# Designing a minibinder for a Bosea peptidylprolyl isomerase

Target, peptidylprolyl isomerase from Bosea: MGDGLNLPRVRVETALGGFTVQVHVDKAPISAEAFLAYVRAGYLDGSSVFRILNDRNQPNDEHKVRTVQWGWYERKDNTLPIGRPPHEPTSVTGLRHLRGTMSMARRGTGTPGSEYFIILRDEPELDFGGRRNPDGQGFAAFAEVVEGFDTLERLHERGEDEQFVRDPVPVLSVKEL

Starting binder: MDFDYYGDFDDMTPEELIEFGEKYKDFFKGMEFEVESDDDEEYGEKSFSELFEEFVNNPEDEEYYEELVKFLKEELYI

All structures and effects here are computed, with each outcome judged from a predicted interface rather than measured.

## The two ends of the binder

Binder Y6, in the N-terminal loop, rests against target R107 and G108 and hydrogen-bonds to R107's backbone. What does Y6->H do?

Result: The predicted effect is positive, and this mutant becomes the baseline for comparison. The pose shifts: H6 hydrogen-bonds to target T109 and G110, and binder G7 to G108. The smaller, polar ring probably lets the two loops pair up.

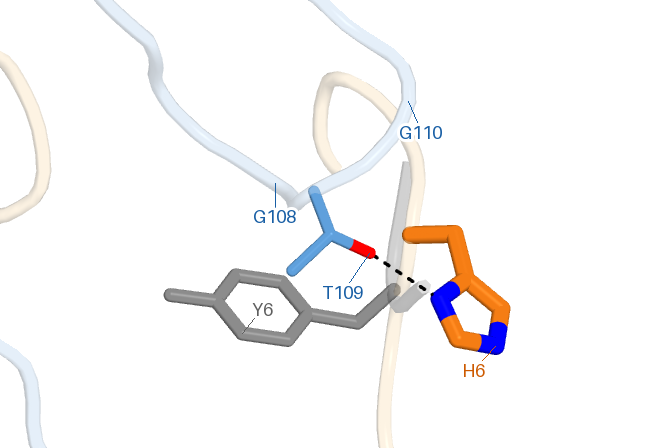
Y6->H near target G108, T109 and G110, with the old binder laid onto the new pose; the old side chain is gray, the new one orange and the target blue. Only one of the repeated predictions is pictured each time, with dashes for its possible hydrogen bonds; the text follows the consensus of the predictions, so the two can differ.

Binder E74, in helix 3, has no consistent target contact. How does E74->N fare?

Result: It is expected to be a weaker binder. N74 reaches target Q163, but binder H6 and G7 lose hydrogen bonds to target G108–G110, which may outweigh the gain.

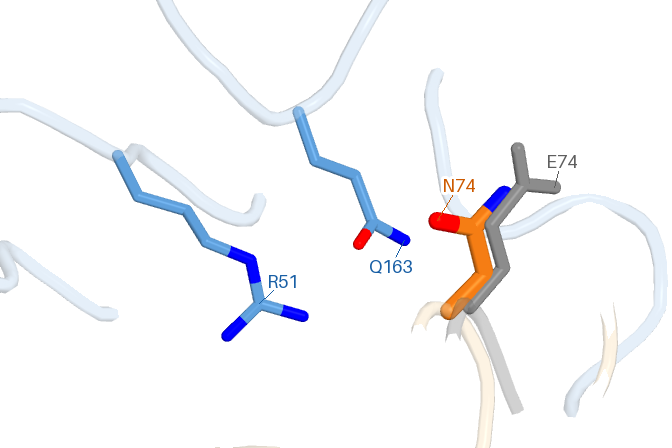
E74->N near target R51 and Q163, with the old binder laid onto the new pose.

The binder's last residue, I78, nestles among target L53, F117 and F139 and forms a backbone hydrogen bond with R106. What follows from I78->W?

Result: The predicted effect is strongly negative, and the binder can no longer be placed reliably. Tryptophan is probably too bulky for this hydrophobic pocket.

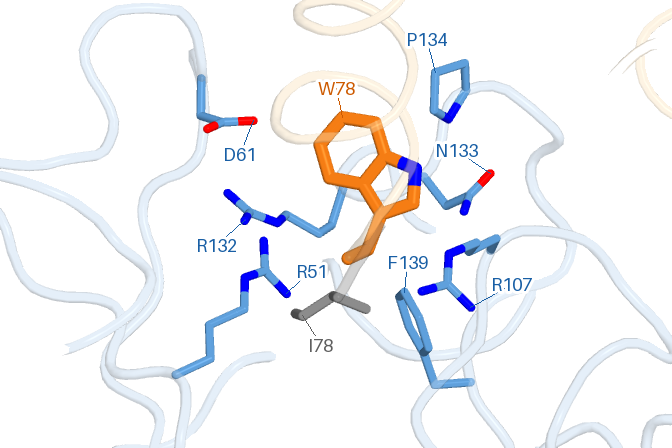
I78->W with target R51, R107, R132, P134 and F139.

Binder K73, in helix 3, lies against target R107 and hydrogen-bonds to it through the backbone. What happens with K73->D?

Result: This mutant is expected to be a stronger binder and becomes the baseline. D73 forms a salt bridge with R107, while binder D8 loses its own. Replacing a positive charge beside arginine with a negative one probably helps, despite the nearby target E74.

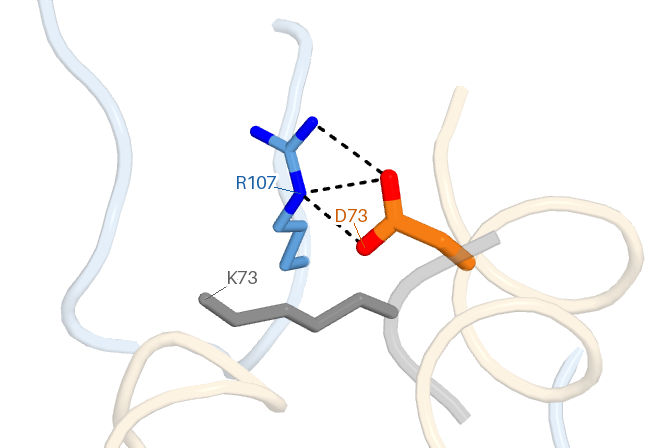
K73->D beside target R107.

Binder L76, at the end of helix 3, touches target P134, and its backbone hydrogen-bonds to N133. How does L76->M compare?

Result: A much weaker binder is expected. M76 keeps both interactions, so the local contacts do not explain the drop. Farther away, binder H6, G7 and D8 lose contacts with target R107–T109.

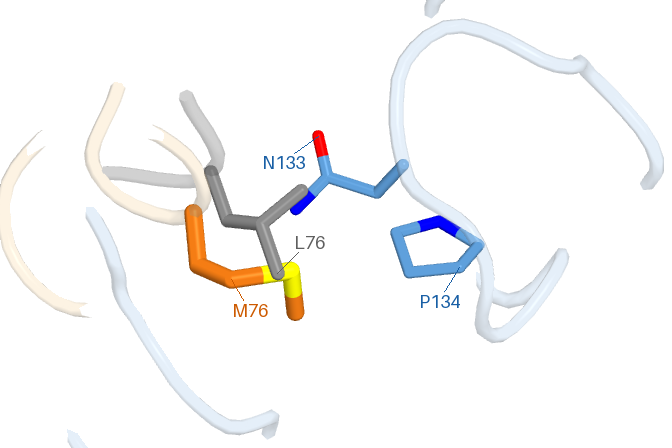
L76->M beside target N133 and P134.

## The N-terminal loop and supporting positions

Binder D8 touches target R107, and binder F28, in helix 1, makes no lasting contact. Binder E75 hydrogen-bonds to target N60 and R132 but sits near the like-charged D61. What does D8->S/F28->L/E75->V do?

Result: The predicted effect is negative, so the baseline stays. S8 only grazes R107, L28 remains out of contact, and V75 meets target P59. Binder H6 loses its bonds to target T109 and G110, a possible cause that cannot be traced to one mutation.

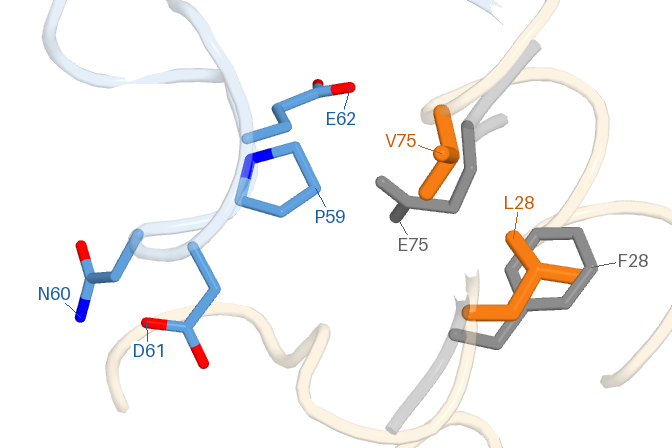
E75->V and F28->L, with target P59, N60, D61 and E62.

Binder G7 makes a backbone hydrogen bond with target G108. What is the effect of G7->M?

Result: The mutant is expected to be a weaker binder. M7 merely brushes target G108 and T111, and binder H6 lets go of T109. The loop may need glycine's small size or backbone freedom.

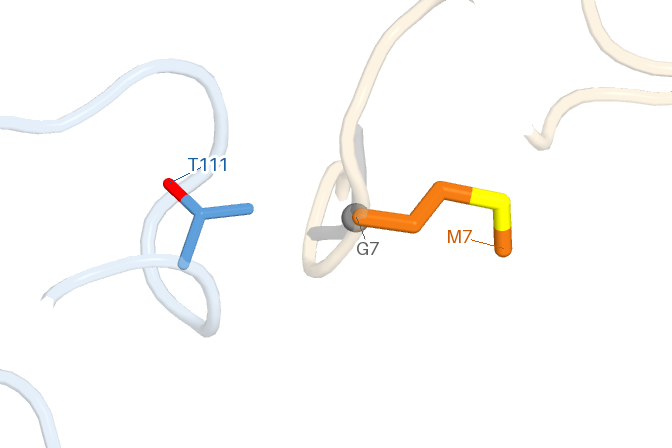
G7->M near target T111.

Binder H6 hydrogen-bonds to target T109 and G110, Y24 in helix 1 touches target P134 and D135, and E32 in strand 1 bonds through its backbone to target N60. How does H6->F/Y24->F/E32->N fare?

Result: The predicted effect is strongly negative. F24 and N32 keep their contacts, and F6 keeps the backbone pairing while touching target G108 and D135. However, phenylalanine cannot make histidine's side-chain hydrogen bond, and binder residues 7–9 lose contacts with target R107 and G108. The loop may be less well seated, though no mutation is isolated.

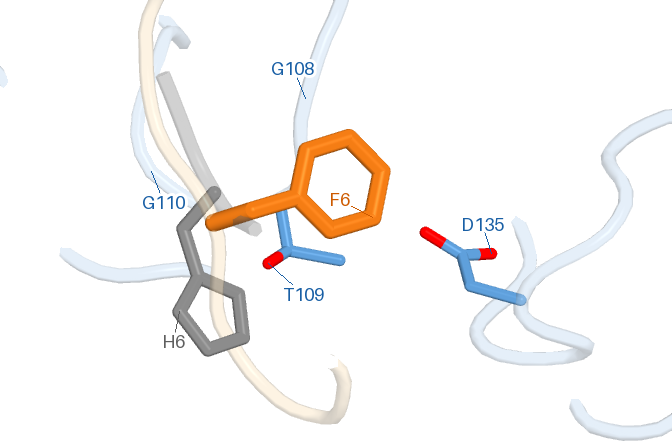
H6->F with target G108, T109, G110 and D135.

## The C-terminal residues

Binder I78 contacts target L53, F117, R132 and F139, with a backbone bond to R106. What does I78->L change?

Result: The predicted effect is neutral, and the baseline is kept. L78 retains F117, F139 and the R106 bond, trading L53 and R132 for target V65. The pocket seems to accept either aliphatic shape at this size.

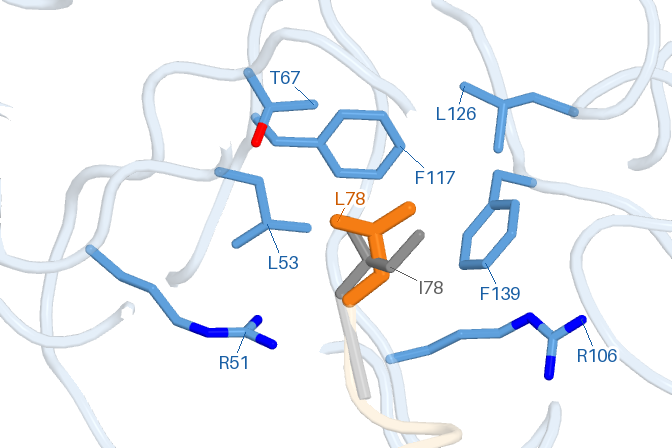
I78->L among target R51, L53, T67, R106, F117, L126 and F139.

Binder L76 sits against target P134 and bonds to N133. What happens with L76->Q?

Result: This mutant is expected to be a far weaker binder. Q76 still touches P134, but the N133 bond goes, as do contacts from binder D8 and D73 to target R107. A flexible, polar side chain may hold this end less securely.

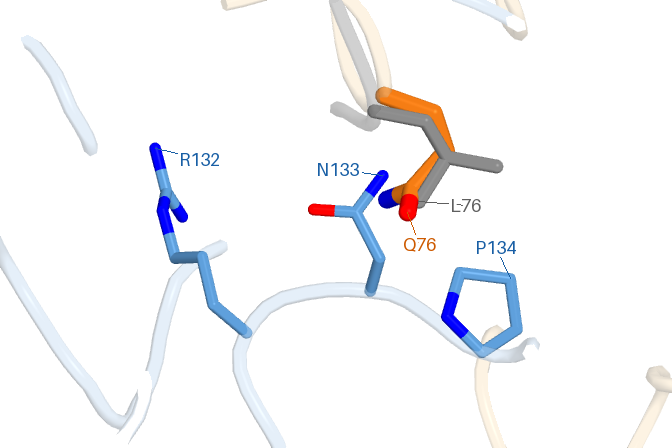
L76->Q near target R132, N133 and P134.

Starting again from binder L76, with its contacts to target N133 and P134, what does L76->H do?

Result: The predicted effect is sharply negative. H76 keeps those partners and adds target R107, yet binder H6 loses its bonds to target T109 and G110. All three replacements disturb the N-terminal loop's contacts, suggesting that leucine's branched, nonpolar shape helps seat the binder as a whole.

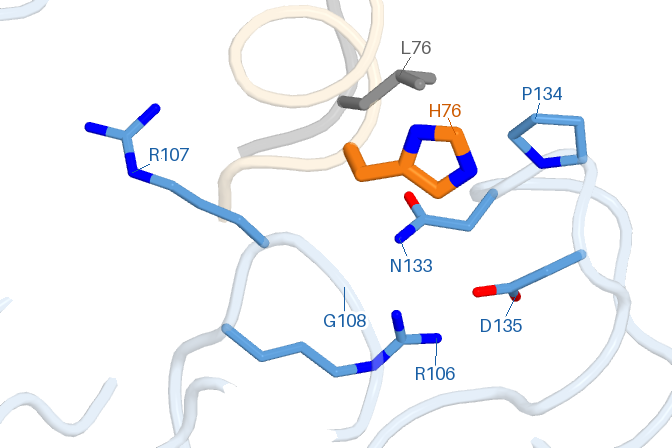
L76->H among target R106–G108 and N133–D135.

## Around target R107 and the hydrophobic pocket

Binder F9 leans on target R107, and binder E32 has its backbone bond to target N60. Binder E75 bonds to target N60 and R132, close to the acidic D61. How does F9->Y/E32->S/E75->V compare?

Result: A stronger binder is expected, and all three mutations enter the baseline. Y9 adds a hydrogen bond to R107's backbone, and binder D8 regains its salt bridge there. S32 makes only faint contact, while V75 meets target P59, keeps the R132 bond and removes a charge beside D61. These gains may all contribute, but none is isolated, and E75->V also appeared in a mutant predicted to be weaker.

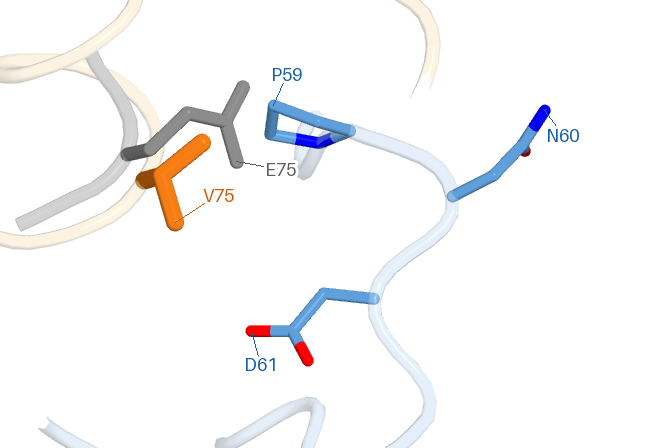
E75->V near target P59, N60 and D61.

Binder D8 forms a salt bridge with target R107, binder Y9 hydrogen-bonds to that arginine's backbone, and binder Y24 touches target P134. What follows from D8->N/Y9->H/Y24->M?

Result: The predicted effect is negative. M24 keeps P134, but N8 loses the salt bridge and H9 the hydrogen bond. A looser hold on R107 is the likely reason, despite new contacts from binder Y5, though the mutations cannot be separated.

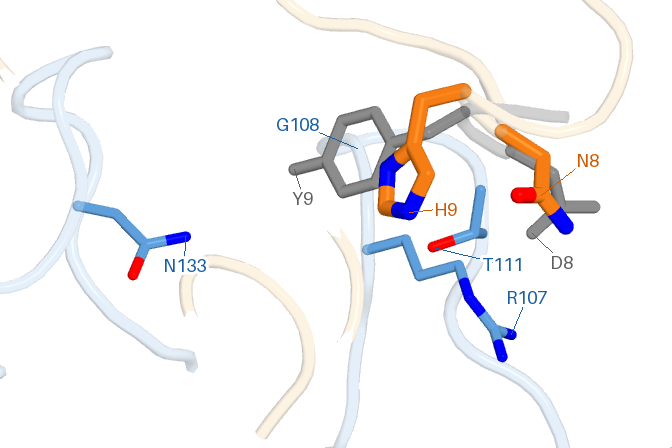
D8->N and Y9->H, with target R107, G108, T111 and N133.

Binder G7 still pairs with the backbone of target G108. What does G7->D do?

Result: It is expected to be a weaker binder. D7 hardly reaches G108, and binder D8, Y9 and D73 each lose an interaction with target R107. As with methionine, adding a side chain appears to unsettle the loop.

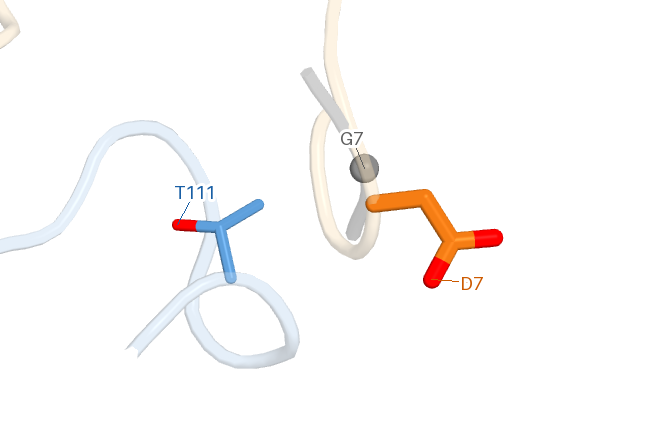
G7->D near target T111.

Binder I78 still contacts target L53, F117, R132 and F139 and bonds to R106. How does I78->L fare on this baseline?

Result: The predicted effect is again about neutral, so isoleucine stays. L78 touches target V65, F117, L126 and F139 and keeps the R106 bond, apparently an even exchange.

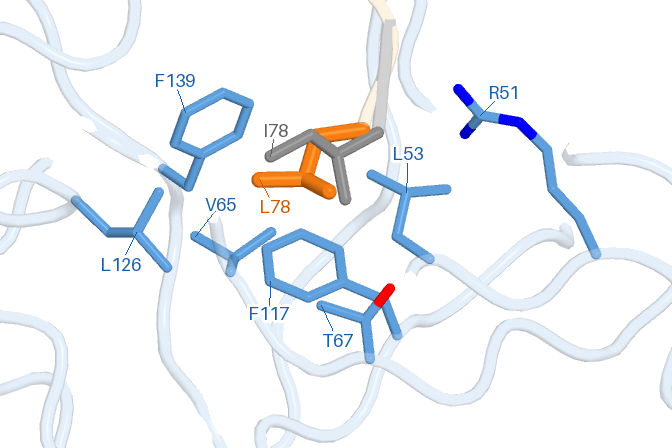
I78->L among target R51, L53, V65, T67, F117, L126 and F139.

## The whole interface

The best design carries Y6->H/F9->Y/E32->S/K73->D/E75->V. It has a confidently predicted interface and is expected to be a much stronger binder than the starting design.

Final binder: MDFDYHGDYDDMTPEELIEFGEKYKDFFKGMSFEVESDDDEEYGEKSFSELFEEFVNNPEDEEYYEELVKFLDEVLYI

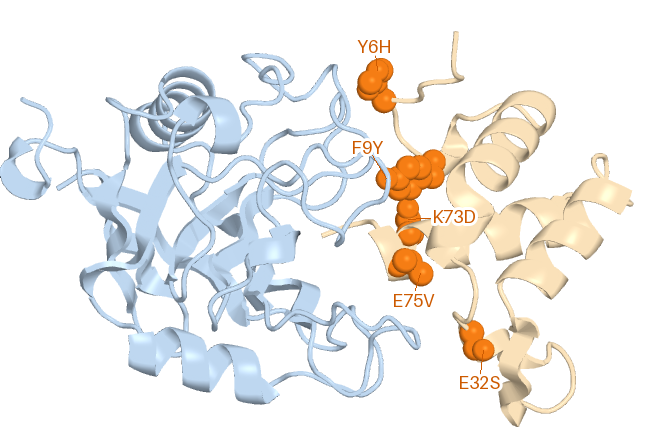
The final complex, with the target pale blue, the binder pale orange and the side chains that differ from the start as orange spheres.

The predictions favor anchoring both ends of the binder. At the C-terminus, position 78 suits isoleucine or leucine against target F117 and F139, and position 76 suits leucine against target P134. Between them, binder Y77 hydrogen-bonds to target R51, Q69 and E115, although it was never varied.

Near the N-terminus, they favor histidine at 6 and glycine at 7 to pair with target G108–G110. Target R107 is best served by aspartate at 73, along with binder D8 and Y9. The evidence for those last two, and for S32 and V75, comes only from combined mutations.

The predictions argue against tryptophan at 78; methionine, glutamine or histidine at 76; methionine or aspartate at 7; asparagine at 74; and lysine at 73, beside the target's arginine.